# Designing a minibinder for S-adenosylmethionine decarboxylase

The target is S-adenosylmethionine decarboxylase from Nanoarchaeota.

Target sequence: MNKEYKKIYVKDVKRLLTMVKISRNENFIDIIKEFSNDLAKILNSRLLYHKIYLFPADFEGNKDITFIGILTTSHIVISSYTEEDGIYIDIDAAWCSGENLNKEKFEELIKKYFKNYEIKSFKIYNYLGEESLLS

Starting binder sequence: DEFFVTDDGIVVLNGPGEEQAILIMQLIRAARRRFRESDDPFEKRIAAVDIRALVKRLQPRHRDLPIVADFLEELFAEDN

Every structure and outcome here comes from computational prediction; none is measured.

## The binder's second helix

Q: Is Ala53Gly in the binder predicted to impair binding?

A: No, predicted binding is left about intact. Ala53 rests against target Val77. Glycine only grazes that patch, but binder Arg52 now meets Val77, which may offset the lost methyl group. The starting design stays.

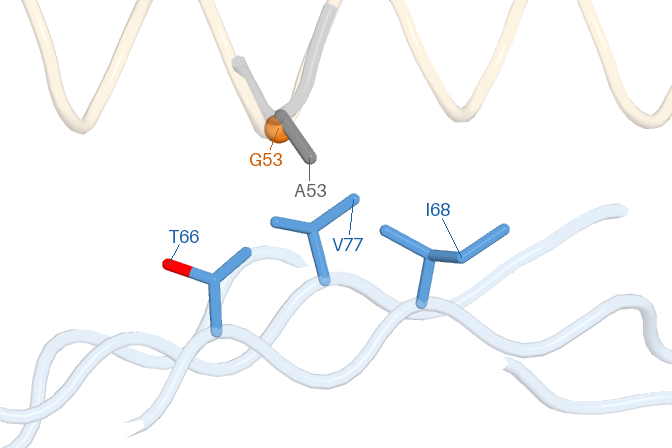
Ala53Gly, with the old residue in gray, the new in orange, and target Thr66, Ile68 and Val77 in blue. Dashes in these pictures mark polar contacts in a single prediction; the text counts only contacts that most of the models share.

Q: Is the Lys56Glu, Arg57Asn mutant predicted to improve on the best design so far?

A: No, it is a step backward. Lys56 forms salt bridges with target Asp90 and Asp92, whereas glutamate puts a like charge beside Asp92. Asn57 still reaches target Phe55 and Thr66, but loses arginine's contact with Tyr81 and its hydrogen bonds to the Ile65 and Ser80 backbone. Either replacement could be responsible.

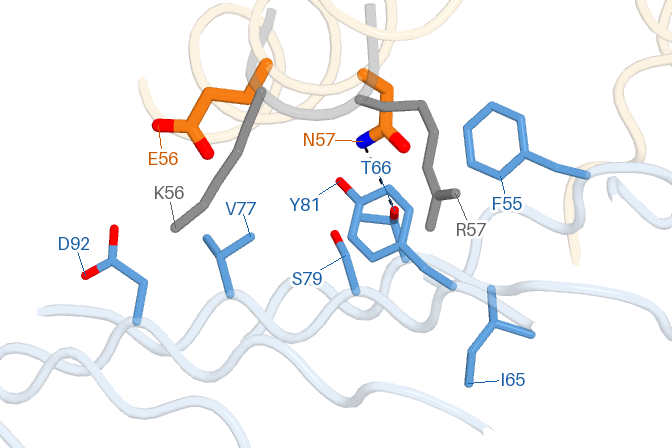
Lys56Glu and Arg57Asn, with target residues including Phe55, Thr66, Tyr81 and Asp92.

Q: Is the Arg45Trp, Lys56Ala mutant expected to bind more tightly than the best design so far?

A: No, less tightly in the prediction. Arg45 hydrogen-bonds to the backbone of target Leu71 and Ser74, while tryptophan simply leans on Ile70 and Ser74. Alanine at binder position 56 gives up the salt bridges. Both sites lose polar contacts, so the blame cannot be assigned.

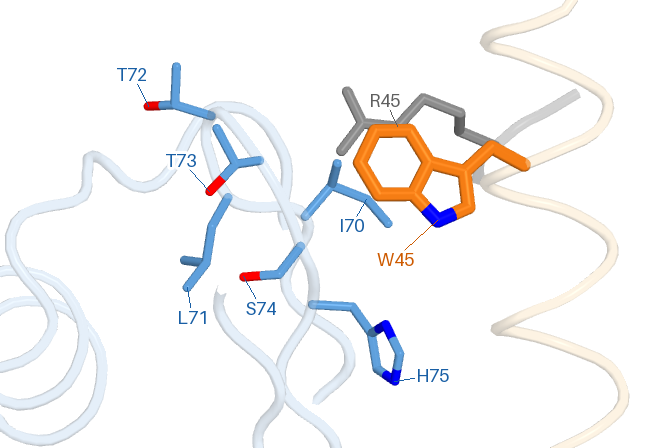
Arg45Trp, with target residues Ile70 through His75.

Q: Is Arg45Asp together with Ala53Thr bad news for predicted binding?

A: Yes, it suffers badly, and no reliable bound arrangement emerges. Aspartate cannot donate hydrogen bonds as Arg45 does, and branched threonine suits a helix less well than alanine and may crowd target Val77. Both explanations are conjecture.

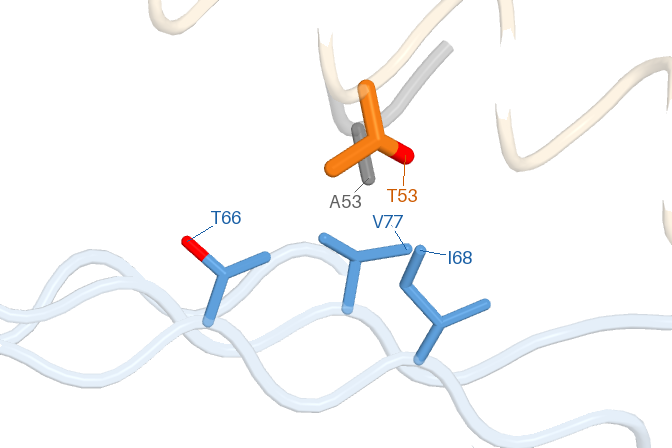
Ala53Thr, with target Thr66, Ile68 and Val77.

Q: Does Arg57Leu impair modelled binding?

A: Yes, severely, and the binder can no longer be placed with confidence. Arg57 lies against target Phe55 and Tyr81 while hydrogen-bonding to Thr66 and nearby backbone. Leucine offers only hydrocarbon, which suggests that this site prefers some polarity.

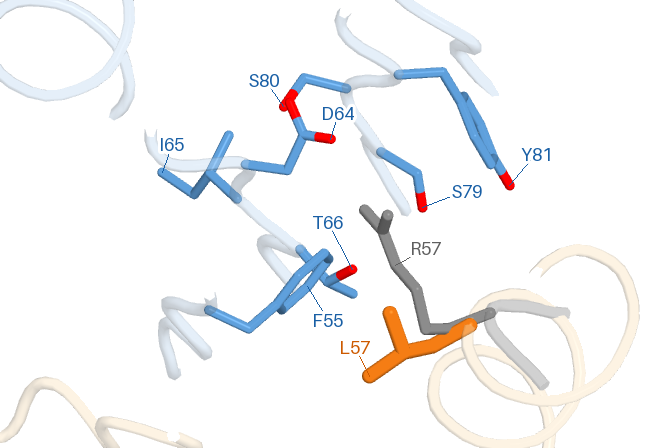
Arg57Leu, with target residues including Phe55, Thr66 and Tyr81.

## The first and second helices

Q: Is Ile24Ala predicted to be an improvement?

A: No, it is roughly equal and is not kept. Ile24, in the first helix, touches target Phe55, while alanine has no lasting partner. Binder Pro60 also leaves target Tyr81, and binder Arg61 loses its salt bridges, so these contacts appear dispensable here.

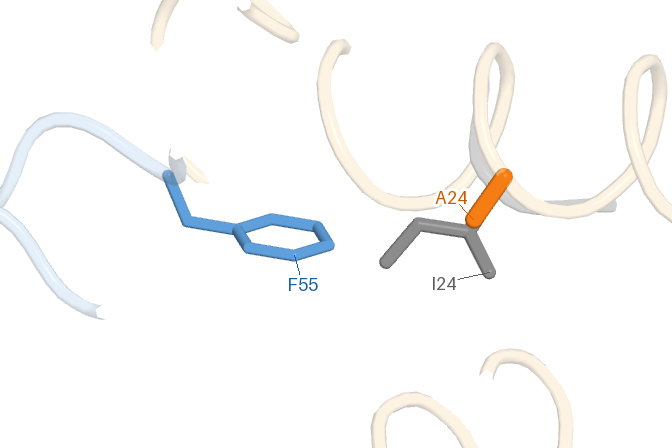
Ile24Ala, with target Phe55.

Q: Is the Ile46Pro mutant computed to bind more tightly?

A: No, far less tightly by prediction, with no trustworthy complex. Ile46 sits against target Tyr49 and Ile70. Proline lacks the backbone hydrogen needed for helical bonding, so it probably distorts the second helix.

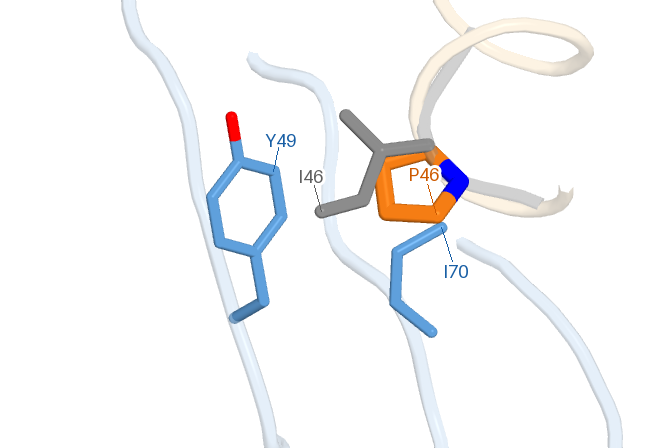
Ile46Pro, with target Tyr49 and Ile70.

Q: Is Gly17Lys bad news for modelled binding?

A: No, good news: predicted binding rises, and this becomes the best design so far. Neither residue holds a steady target contact in this comparison, although binder Gln20 shifts from target Phe55 to Pro56. The contacts do not clearly explain the gain; lysine may stabilize the first helix better than flexible glycine.

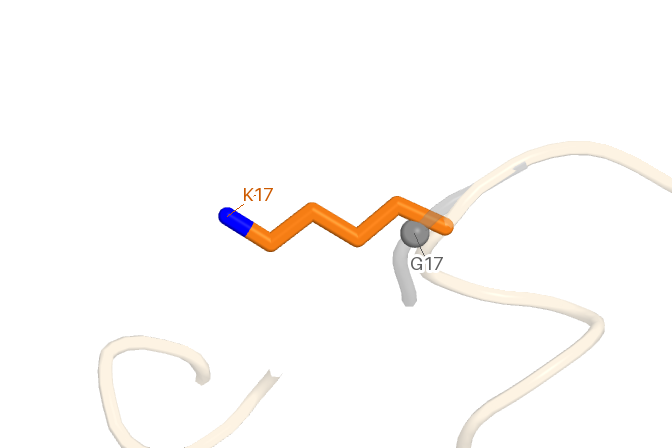
Gly17Lys, with no target residue near enough to draw.

Q: With Lys17 in place, is Ala53Gly predicted to impair binding?

A: No, predicted binding is again about unchanged. As before, binder Arg52 picks up target Val77 as position 53 loosens its hold, so the methyl group seems optional. Alanine stays.

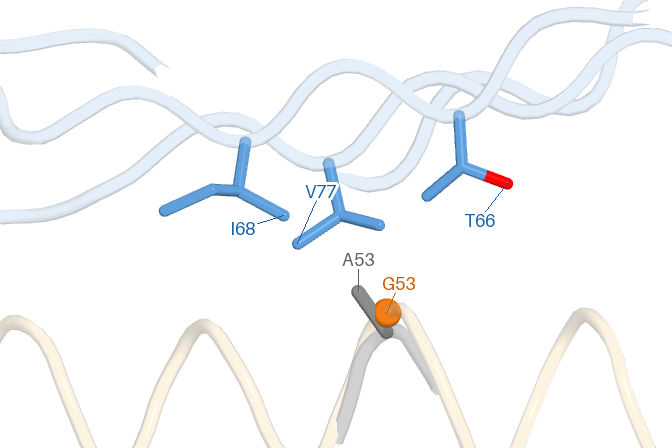
Ala53Gly, with target Thr66, Ile68 and Val77.

## The paired strands and the surface around target Tyr53

Q: Is Gly9Ile predicted to improve on the best design so far?

A: No, it is a step backward. In the binder's second strand, isoleucine only brushes target Ile52, as glycine does. Binder Thr6 gains contact with target Tyr49, but binder Ile10 loses Ile52. The added bulk may disturb how the strand lies.

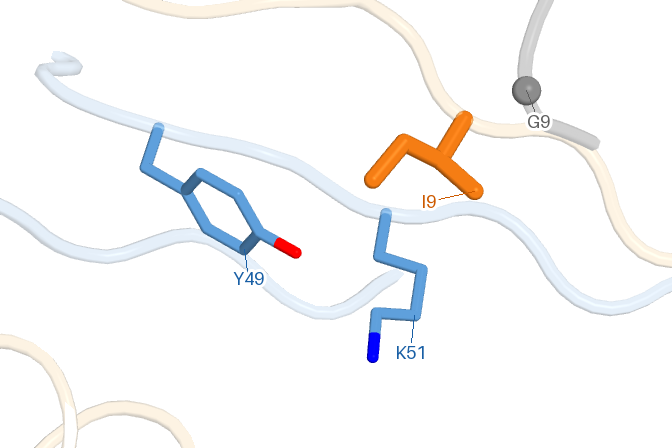
Gly9Ile, with target Tyr49 and Lys51.

Q: Is the Asp50Glu mutant expected to bind more tightly?

A: Yes, it is predicted to bind more tightly, and Glu50 is carried forward with Lys17. Both acids reach from the second helix to form a salt bridge with target Lys51 and a hydrogen bond with Tyr53. Glutamate also lies against Tyr53, where aspartate lies against Ile68. Its extra methylene plausibly improves the fit while preserving the polar links.

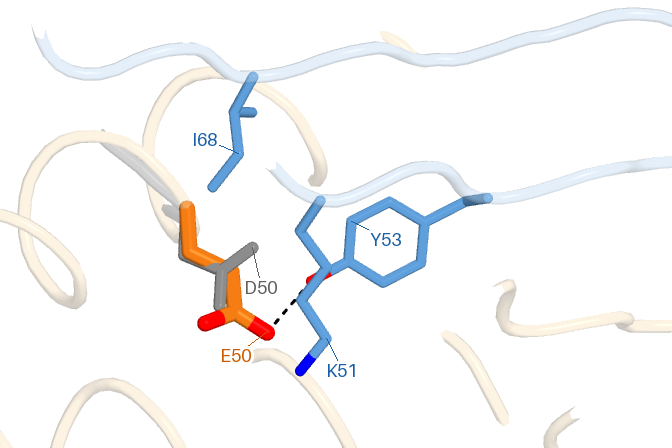
Asp50Glu, with target Lys51, Tyr53 and Ile68.

Q: Does Leu13Trp combined with Ala53Leu spell trouble for predicted binding?

A: Yes, it suffers greatly. Trp13 retains the backbone hydrogen bond to target Leu54 and contact with Phe55, but trades Tyr53 for Pro56. Binder Leu53 presses on target Thr66, Ile68 and Val77, while binder Val49 loses target His75 and binder Glu50 no longer nestles against Tyr53. Extra bulk may push the surfaces apart, though neither replacement is tested alone.

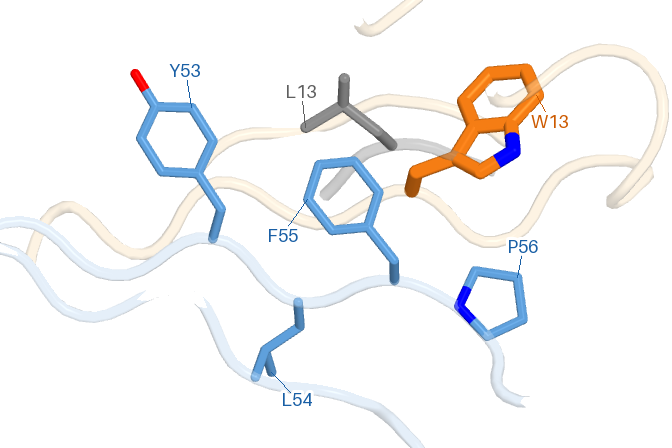
Leu13Trp, with target Tyr53, Leu54, Phe55 and Pro56.

Q: Does Leu13Arg impair computed binding?

A: Yes, predicted binding is impaired. Leu13 covers target Tyr53 and Phe55 and pairs its backbone with Leu54; arginine merely skims Pro56. Binder Ile10 now bonds to the backbone of target Ile52 and Leu54, and binder Val11 loses its bond to Ile52. The strand seems to slip out of register, perhaps because a long charged side chain fits this aromatic patch poorly.

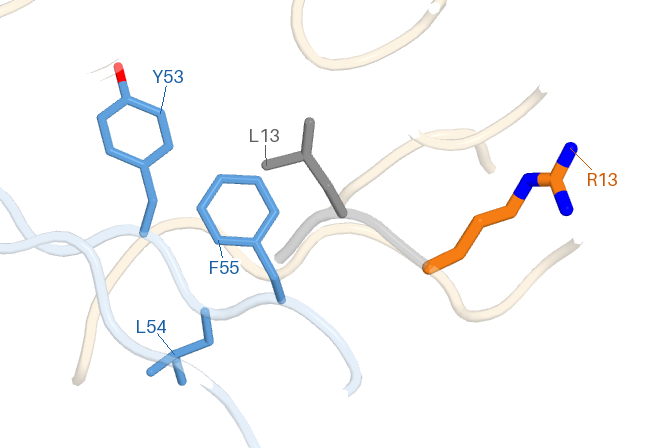
Leu13Arg, with target Tyr53, Leu54 and Phe55.

Q: Is Leu13Asn predicted to be an improvement?

A: No, it is a step backward. Asparagine preserves the backbone bond to target Leu54 and touches Phe55, but loses Tyr53. Binder Arg52 also loses its salt bridge to target Asp92. Every replacement of Leu13 gives up Tyr53, suggesting that leucine's value lies in spanning these neighboring rings.

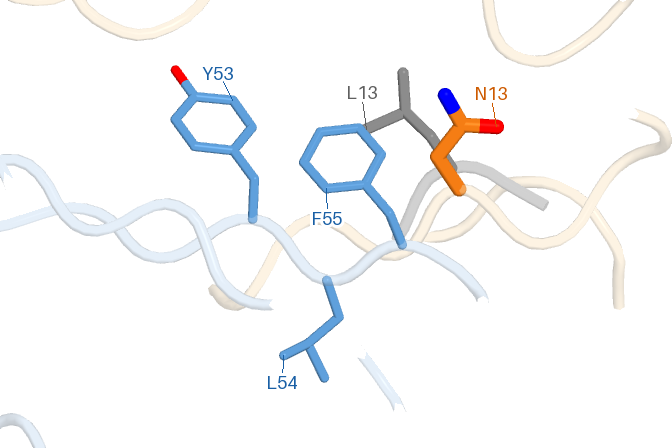
Leu13Asn, with target Tyr53, Leu54 and Phe55.

## The second helix across the target's sheet

Q: Is the Ala53Gly, Arg57His mutant expected to bind more tightly than the best design so far?

A: Yes, more tightly in the prediction, and both replacements are kept. His57 stays against target Phe55 but gives up arginine's hydrogen bonds, its Tyr81 contact and its salt bridge with Asp64. Gly53 scarcely meets the sheet, while binder Arg52 and Lys56 settle onto target Val77, and Lys56 gains a backbone hydrogen bond with Tyr81. Smaller residues may let the helix seat better, with histidine supplying polarity that leucine lacks. Ala53Gly alone is neutral in earlier designs, which points to histidine or to the combination.

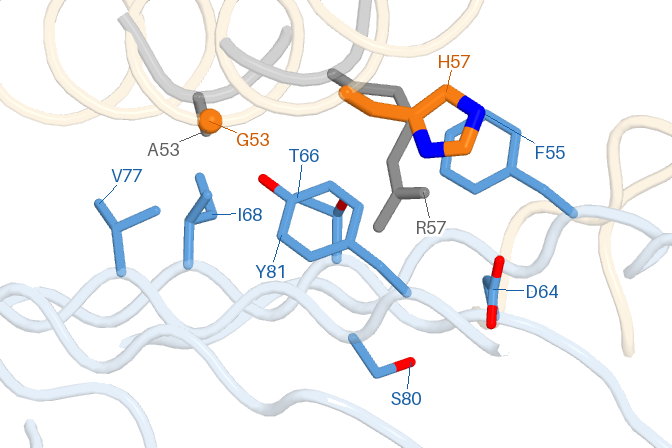
Ala53Gly and Arg57His, with target residues including Phe55, Thr66, Val77 and Tyr81.

Q: Is Glu50Gln bad news for modelled binding?

A: Yes, predicted binding suffers greatly, and the binder finds no convincing position. Glutamine has nearly glutamate's shape and can still hydrogen-bond, but cannot form a salt bridge with target Lys51. Since aspartate and glutamate both support the complex, negative charge is probably what matters most.

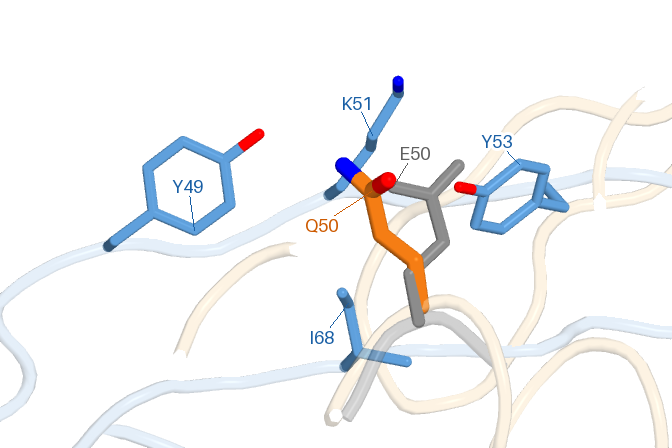
Glu50Gln laid onto the earlier design's pose, with target Tyr49, Lys51, Tyr53 and Ile68.

## The whole interface

The best design overall carries Gly17Lys, Asp50Glu, Ala53Gly and Arg57His. It ranks far above the start, and its interface is predicted with confidence.

Final binder sequence: DEFFVTDDGIVVLNGPKEEQAILIMQLIRAARRRFRESDDPFEKRIAAVEIRGLVKHLQPRHRDLPIVADFLEELFAEDN

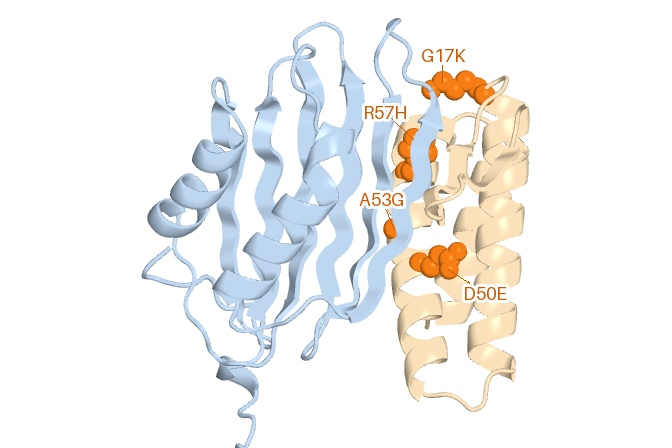
The final complex, with the target pale blue, the binder pale orange, and side chains that differ from the start as orange spheres.

The predictions favor a binder that pairs a strand with target Ile52 through Leu54 and lays a helix across the sheet. On the strand, binder Val11 and Leu13 supply the backbone bonds, and position 13 does best with a medium hydrophobic side chain spanning target Tyr53 and Phe55.

On the helix, they favor an acid at 50, preferably glutamate, facing target Lys51, and a small residue at 53. Position 57 appears to want a polar side chain that can lie against target Phe55, with histidine alongside Gly53 faring best. Binder Phe42, Ile46 and Val49 provide hydrophobic cover around target Ile70. Binder Arg45, bonding to the target's backbone, and Lys56, facing target Asp90 and Asp92, seem worth keeping, although neither is changed alone. Lysine is preferred to glycine at 17, and in the final complex it forms a salt bridge with target Asp58.

The predictions argue against neutralizing binder position 50, proline at 46, leucine at 57, isoleucine at 9 and polar residues at 13, and against enlarging 13 and 53 together.